# Nanobody changes against a Streptomycetaceae sporulation protein

A tryptophan on a helix is the most distinctive residue of this site on the target, a sporulation protein from Streptomycetaceae. Methionines share its helix, and nearby loops carry arginines, aspartates and prolines.

Target sequence: MKRGTAAYEAAQEAMAEILLERARNGDRPIQYGELSKLLEEQGHNVPAHSVEMDLLLADVSRQESPDRKKAMLSAMVVFKDPNKREPGAGFYRLAREEFARKGDNMTIWGKEMERLARDYRQG

Starting nanobody (VHH): QVQLQESGGGLVQAGGSLRLSCAASGSTSGIFLMDWDRQAPGKQRELVATIFSMGLINYADSVKGRFTISRDNAKNTVYLQMNSLKPEDTAVYYCNAGNQESPTTGKMYWGQGTQVTVSS

Here is the predicted structure of the unmutated complex.
Amino acid sequence: MKRGTAAYEAAQEAMAEILLERARNGDRPIQYGELSKLLEEQGHNVPAHSVEMDLLLADVSRQESPDRKKAMLSAMVVFKDPNKREPGAGFYRLAREEFARKGDNMTIWGKEMERLARDYRQG
Amino acid sequence: QVQLQESGGGLVQAGGSLRLSCAASGSTSGIFLMDWDRQAPGKQRELVATIFSMGLINYADSVKGRFTISRDNAKNTVYLQMNSLKPEDTAVYYCNAGNQESPTTGKMYWGQGTQVTVSS
Repeated sequence: MKRGTAAYEAAQEAMAEILLERARNGDRPIQYGELSKLLEEQGHNVPAHSVEMDLLLADVSRQESPDRKKAMLSAMVVFKDPNKREPGAGFYRLAREEFARKGDNMTIWGKEMERLARDYRQG
Repeated sequence: QVQLQESGGGLVQAGGSLRLSCAASGSTSGIFLMDWDRQAPGKQRELVATIFSMGLINYADSVKGRFTISRDNAKNTVYLQMNSLKPEDTAVYYCNAGNQESPTTGKMYWGQGTQVTVSS
């Protein structure tokens, strides 16, 4: 699916709802494969290691933070590998280029997880 | 430079309880998260629980309601209270910490693991 299509926008809204619910509940970060499966169960074909996954995650973070001051929801999506349990390169590029986050990857991710709790957690 | 030392593992009957400890030493003032992972033989390592410095706590679905993560900041120690233990909780449990080494640099540290065995 391509950006700007109805199919893409429907997948974006479904992804946003999944990530918002998890952030509000203080749930653990979700793996790319788990997110892909949840989206597939709702009728959206978004392969875990795809350009579409990367584009959707970036657009969800933009959508939920129009002024770039709120936490990036894409910080909640991480690799399955227990030695690399962090977001992919697309997250860090977006963080540095659009969200003006500073520092190395671990610093950016750690601070973004704190922002998620500040900005979204209910309770 | 952070060193992590797990303790509290052992053998326990199903339905029993254990309390794991993970003591952090060294340059620990920048620790922003600590978690517990576990790995059973022949299985992939999985996240069990996370505690962030801001108080956010996260549990895997399989342990919610049975396990409790907590932190003693004075001792730089994180605990995992494991209640209502089941044979499927049998694993090596690893402590991990994410530490802010400087205002712009962070690093993950890993412990050596402690064995938990739950007999039926």

All structures here are models, and every effect on binding is predicted from them, not measured. Numbering runs sequentially along each chain and follows no antibody scheme. Each design is compared with its parent, the best design up to that point. The first parent is the starting nanobody, which has no reliable placement on the target.

## Phe52→Ala/Asn58→Thr

With Phe52→Ala/Asn58→Thr in the binder's CDR2, the design is predicted to bind worse. One change strips away an aromatic ring, and the other replaces an amide with a branched alcohol. Neither model is placed reliably, so contacts cannot explain the loss or separate the changes.

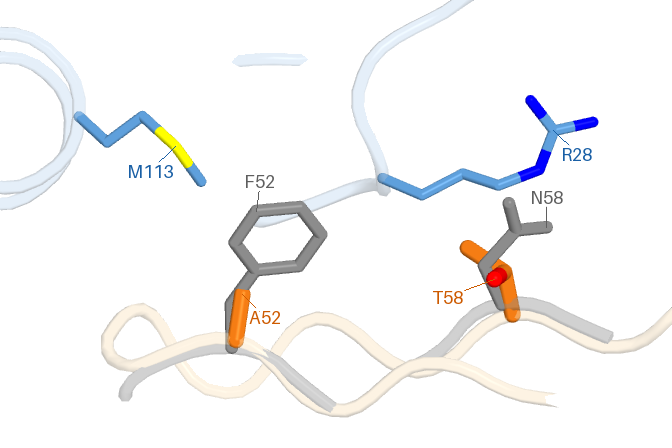
Phe52→Ala/Asn58→Thr near target Arg28 and Met113, with the old binder overlaid on the new pose, old side chains gray, new ones orange and target residues blue. In every panel, a dashed line is a polar contact in that particular model; the text counts only contacts that most of the models share.

## Pro103→Ile

Pro103→Ile in CDR3 is expected to hurt. Isoleucine frees a backbone that proline restrains and adds branched bulk, but the binding mode stays too uncertain to tell whether either matters.

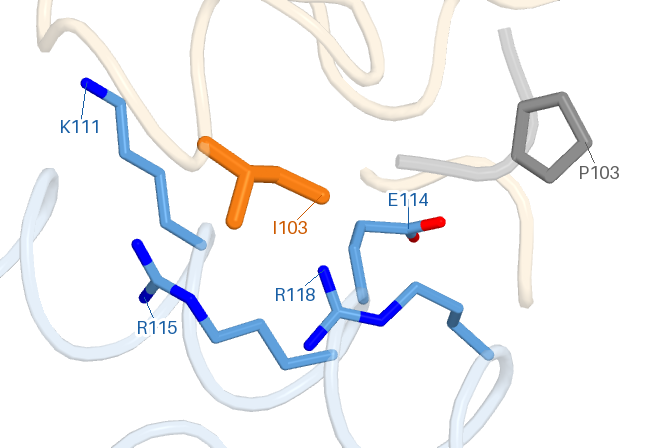
Pro103→Ile near target Lys111, Glu114, Arg115 and Arg118, with the old binder overlaid on the new pose.

## Phe52→Leu

Changing only Phe52→Leu gives a design predicted to bind worse. There are still no dependable contacts to read. Leucine keeps the position hydrophobic, so the ring's size or flat shape may matter, which would also fit the earlier design containing alanine.

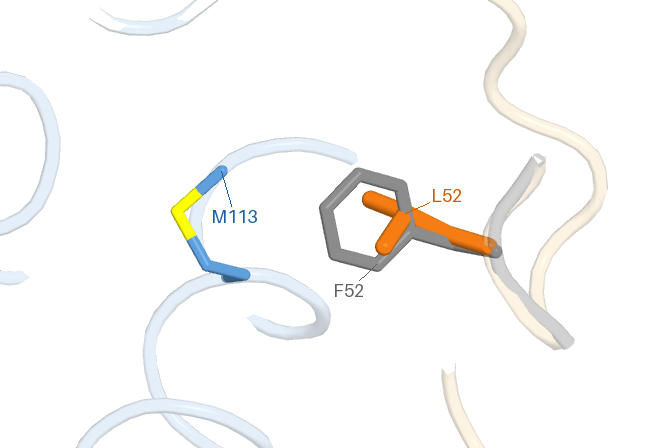
Phe52→Leu near target Met113.

## Asn58→Asp

Asn58→Asp in CDR2 leaves predicted binding about the same. This model does settle on the target, with the aspartate resting against Arg28 and Pro29 of a target loop and forming a salt bridge to Arg28. The charges suit each other, yet the pairing brings no clear gain, and the change is not kept.

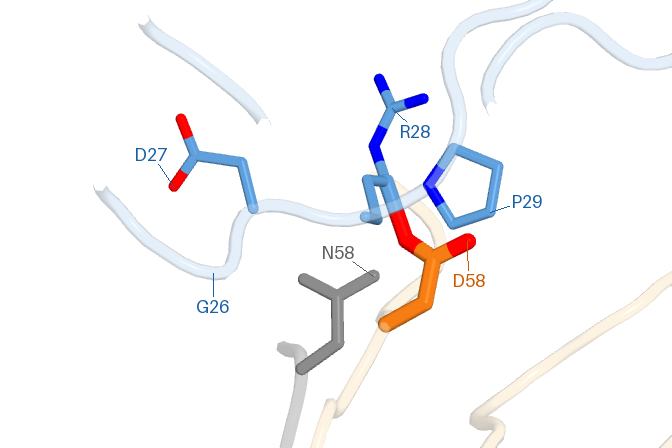
Asn58→Asp beside target Gly26, Asp27, Arg28 and Pro29.

## Met54→Trp/Gly55→Glu

The CDR2 pair Met54→Trp/Gly55→Glu is expected to make little difference. It adds a large ring and a negative charge, but the binder's position is uncertain both before and after, so no partner can be assigned to either.

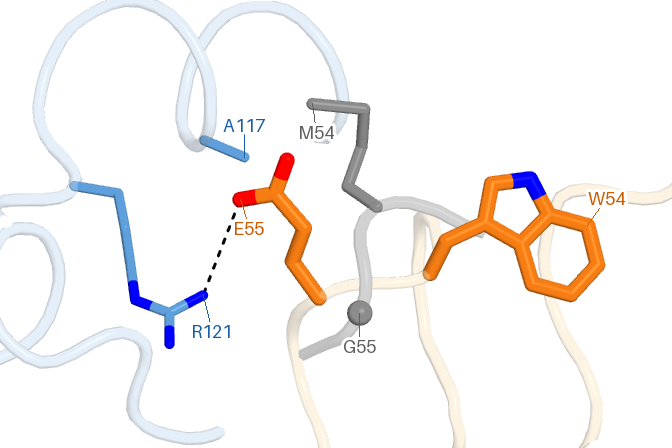
Met54→Trp/Gly55→Glu near target Ala117 and Arg121, with the old binder overlaid on the new pose.

## Leu56→Arg

Leu56→Arg, also in CDR2, is predicted to weaken binding. A compact hydrophobic side chain becomes a long, charged one, and without a trustworthy pose the cause of the loss stays open. The starting nanobody remains the parent.

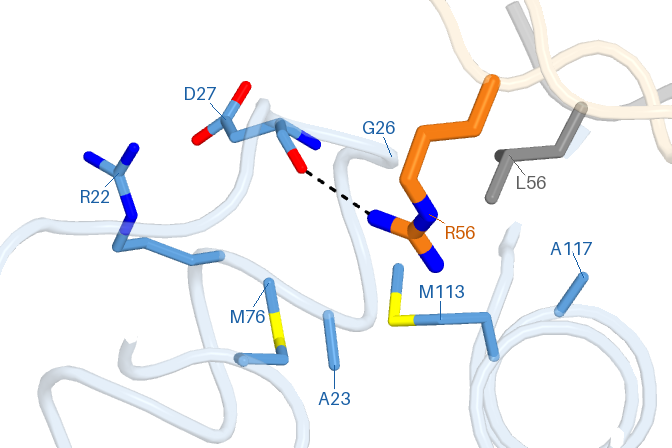
Leu56→Arg near target Arg22, Gly26, Asp27, Met76 and Met113.

## Thr104→His/Met108→Arg

With Thr104→His/Met108→Arg in CDR3, the modelled interface improves. The binder now takes a definite position, its His104 lying against target Gly103 and making a backbone-to-backbone hydrogen bond with target Asp104. Binder Arg108 sits near target Arg85, a meeting of like charges that does not explain the gain. Neither change can be credited alone, and both go forward in the new parent.

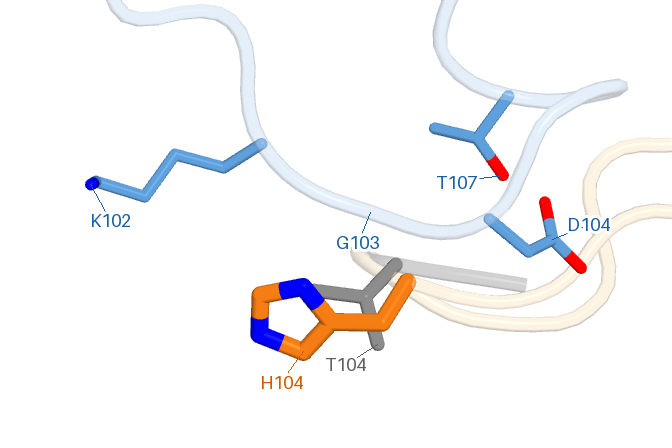
Thr104→His beside target Lys102, Gly103, Asp104 and Thr107.

## Leu56→Phe/Tyr59→Leu

Predicted binding holds roughly level after Leu56→Phe/Tyr59→Leu in CDR2. Where Leu56 meets only target Gly26, phenylalanine also reaches Met113, Leu116, Ala117 and Arg121. Binder Tyr59 grazes target Arg28, while its replacement finds no lasting partner, and binder Phe32 gains contact with target Trp109. The changes may offset each other, or the extra packing may be worth little. Neither is kept.

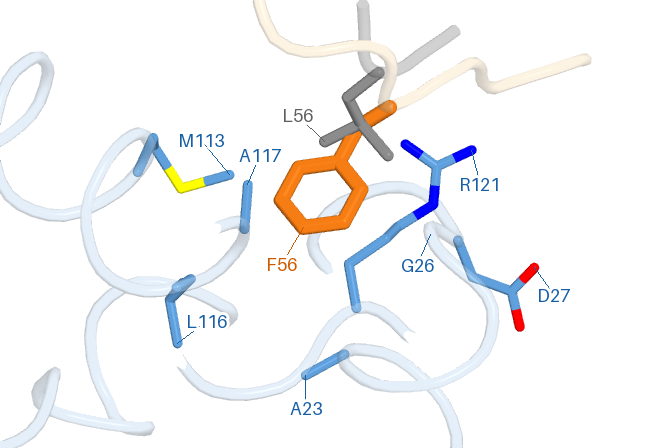
Leu56→Phe among target Gly26, Met113, Leu116, Ala117 and Arg121.

## Asp35→Lys/Pro103→Ala

The modelled interface deteriorates sharply with Asp35→Lys in CDR1 and Pro103→Ala in CDR3. In the parent, binder Asp35 forms a salt bridge with target Arg85, while binder Pro103 only brushes target Gly103, Thr107 and Lys111. After the changes, the binder has no reliable placement. Turning attraction to Arg85 into repulsion is a plausible cause, but losing proline's rigidity may contribute, since the earlier isoleucine replacement is also unfavorable.

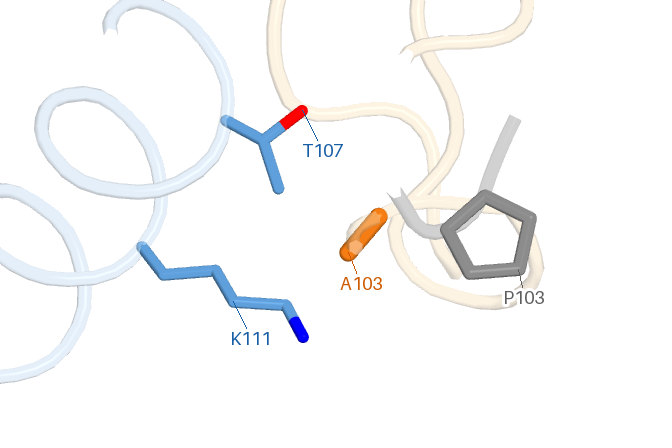
Pro103→Ala near target Thr107 and Lys111.

## Phe32→Ala

Phe32→Ala in CDR1 is predicted to bind far better. The parent's ring presses on Met106 and Gly110 of the target helix, whereas alanine touches only Met106. New contacts appear in CDR3: binder Pro103 makes a backbone-to-backbone hydrogen bond with target Asn105, binder His104 hydrogen-bonds to target Arg96, and binder Arg108 lies against target Asn83. The ring probably holds the binder off the helix, and removing it may let CDR3 seat more fully. This design becomes the parent.

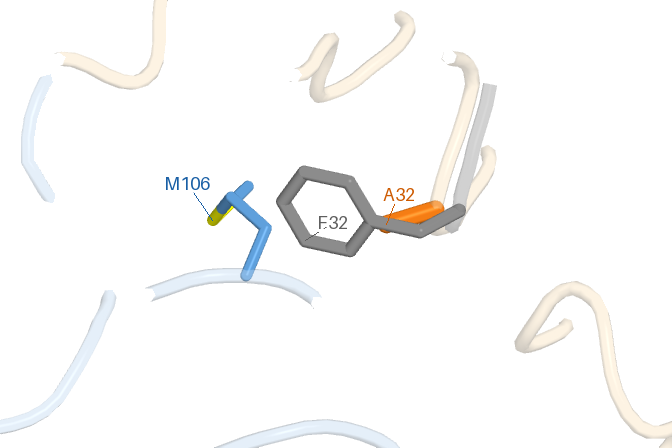
Phe32→Ala beside target Met106, with the old binder overlaid on the new pose.

## Asn58→Phe

Asn58→Phe in CDR2 is expected to help. Asparagine touches only target Arg28, while the ring spreads across the loop from Gly26 to Pro29 and reaches Met113 on the helix. Binder His104 also gains a backbone hydrogen bond to target Asn105, and binder Asp61 is no longer close to the like-charged target Asp27.

Broad coverage of this patch seems more useful than the salt bridge offered by aspartate, although that change is tested in a different parent. Phe58 is carried forward.

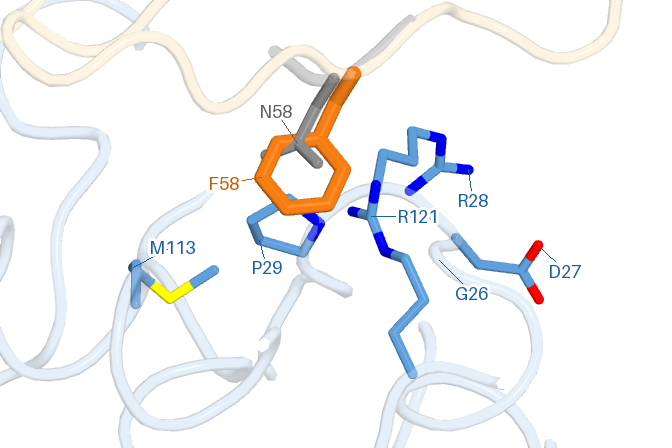
Asn58→Phe among target Gly26, Asp27, Arg28, Pro29 and Met113.

## Leu33→Gly/Arg108→Lys

Combining Leu33→Gly in CDR1 with Arg108→Lys in CDR3 makes predicted binding much worse. Glycine gives up the leucine's hydrophobic contact with target Trp109. Lysine still meets target Asn83 but lacks the arginine's hydrogen bond to the backbone of target Arg85. Binder Gln100 also loses its hydrogen bond to target Met106, and binder His104 loses its contacts with target Arg96 and Asn105. Either change could be loosening the interface, and both are dropped.

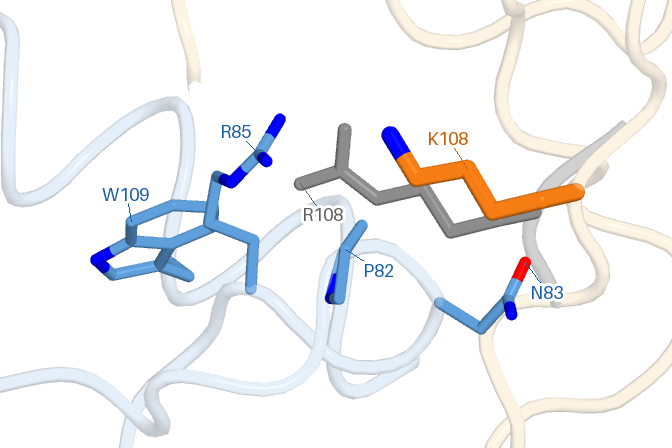
Arg108→Lys near target Pro82, Asn83, Arg85 and Trp109.

## Asn99→Asp/Arg108→Leu

Asn99→Asp/Arg108→Leu in CDR3 is expected to hurt badly. Binder residue 99 only skims target Met106 in either form, while Leu108 keeps none of the arginine's contacts with target Asn83 and Arg85. Binder Gln100 loses its packing against target Asp104 and its hydrogen bond to Met106, and the backbone bond from binder Pro103 to target Asn105 disappears.

Both designs that replace Arg108 fare poorly, suggesting that its reach and hydrogen bonding outweigh the nearby positive charge. Each includes another change, however, and the new charge on Asp99 could matter here.

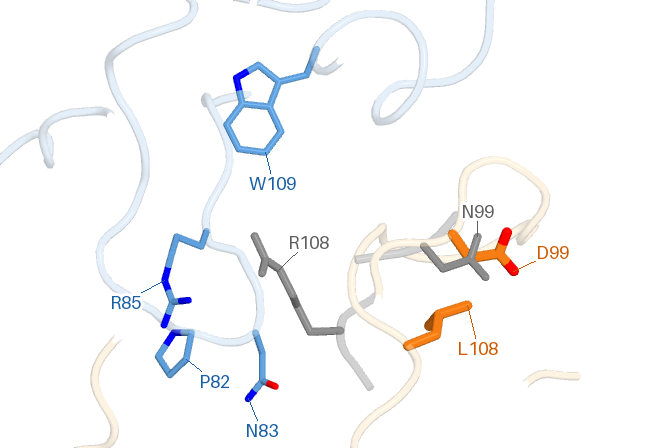
Arg108→Leu/Asn99→Asp with target Pro82, Asn83, Arg85 and Trp109.

## His104→Thr

Restoring the original CDR3 residue with His104→Thr leaves the modelled interface about as good as the parent's. Threonine loses the packing against target Arg96 but keeps the backbone hydrogen bond to target Asn105. The ring therefore looks dispensable, hinting that Arg108 supplies more of the earlier paired gain. The parent keeps His104.

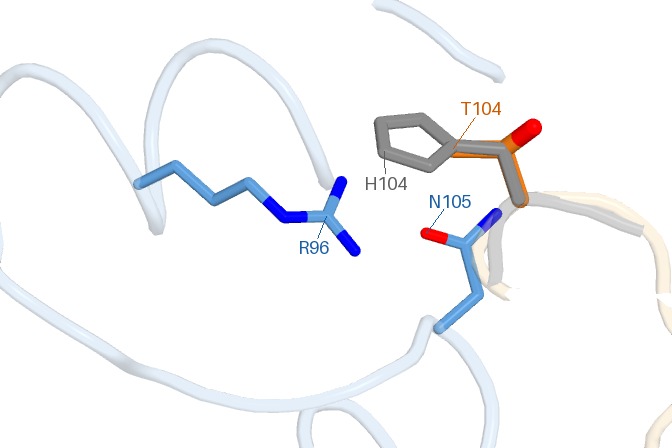
His104→Thr beside target Arg96 and Asn105.

## Met34→Ile

Met34→Ile in CDR1 has no appreciable predicted effect. Neither side chain makes sustained contact with the target, consistent with a position that tolerates this hydrophobic swap. Met34 stays.

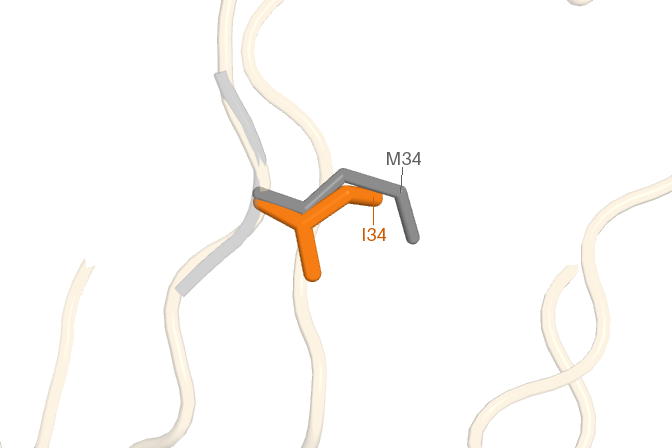
Met34→Ile, with no target residue close enough to be drawn.

## The resulting design

The best design carries Phe32→Ala/Asn58→Phe/Thr104→His/Met108→Arg. It is predicted to bind far better than the starting nanobody, and its interface is modelled with confidence.

Final sequence: QVQLQESGGGLVQAGGSLRLSCAASGSTSGIALMDWDRQAPGKQRELVATIFSMGLIFYADSVKGRFTISRDNAKNTVYLQMNSLKPEDTAVYYCNAGNQESPHTGKRYWGQGTQVTVSS

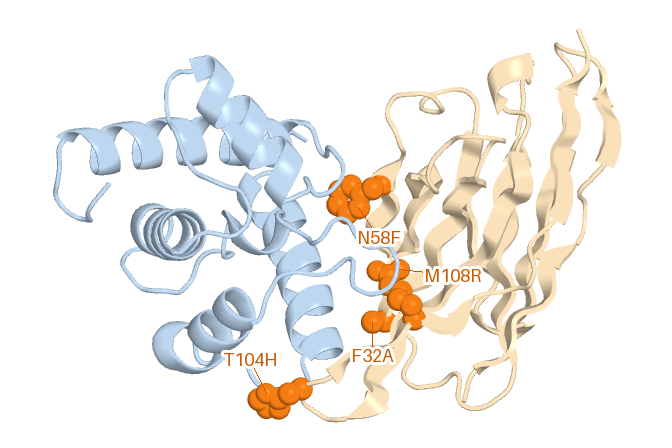
The whole final complex, with the target pale blue, the binder pale orange and side chains that differ from the start as orange spheres.

## What this target wants

Along the target helix, the predictions favor hydrophobic coverage with a small residue at binder position 32, where alanine meets Met106. Binder Leu33 and Phe52 cover target Trp109, and Phe52 and Leu56 meet target Met113, while binder Met54 lies against Lys111 and Glu114. An aromatic ring at binder position 58 extends this surface onto the target's Gly26–Pro29 loop.

Around target Arg85, the favored arrangement is polar. Binder Asp35 and framework Asp37 form salt bridges to it, framework Leu47 rests against it, and Arg108 hydrogen-bonds to its backbone. Framework Trp110 adds contacts with target Pro82 and Asn83. CDR3 holds the start of the helix through hydrogen bonds from Gln100 to the backbone of target Met106, and from the backbones of Pro103 and residue 104 to target Asn105. Histidine and threonine serve about equally at 104.

The predictions argue against a bulky ring at binder position 32, leucine at 52, arginine at 56 and isoleucine at 103, though the last three are tested only without a reliable pose. They also discourage reversing the charge of Asp35, removing the Leu33 side chain or replacing Arg108, each on evidence from paired changes.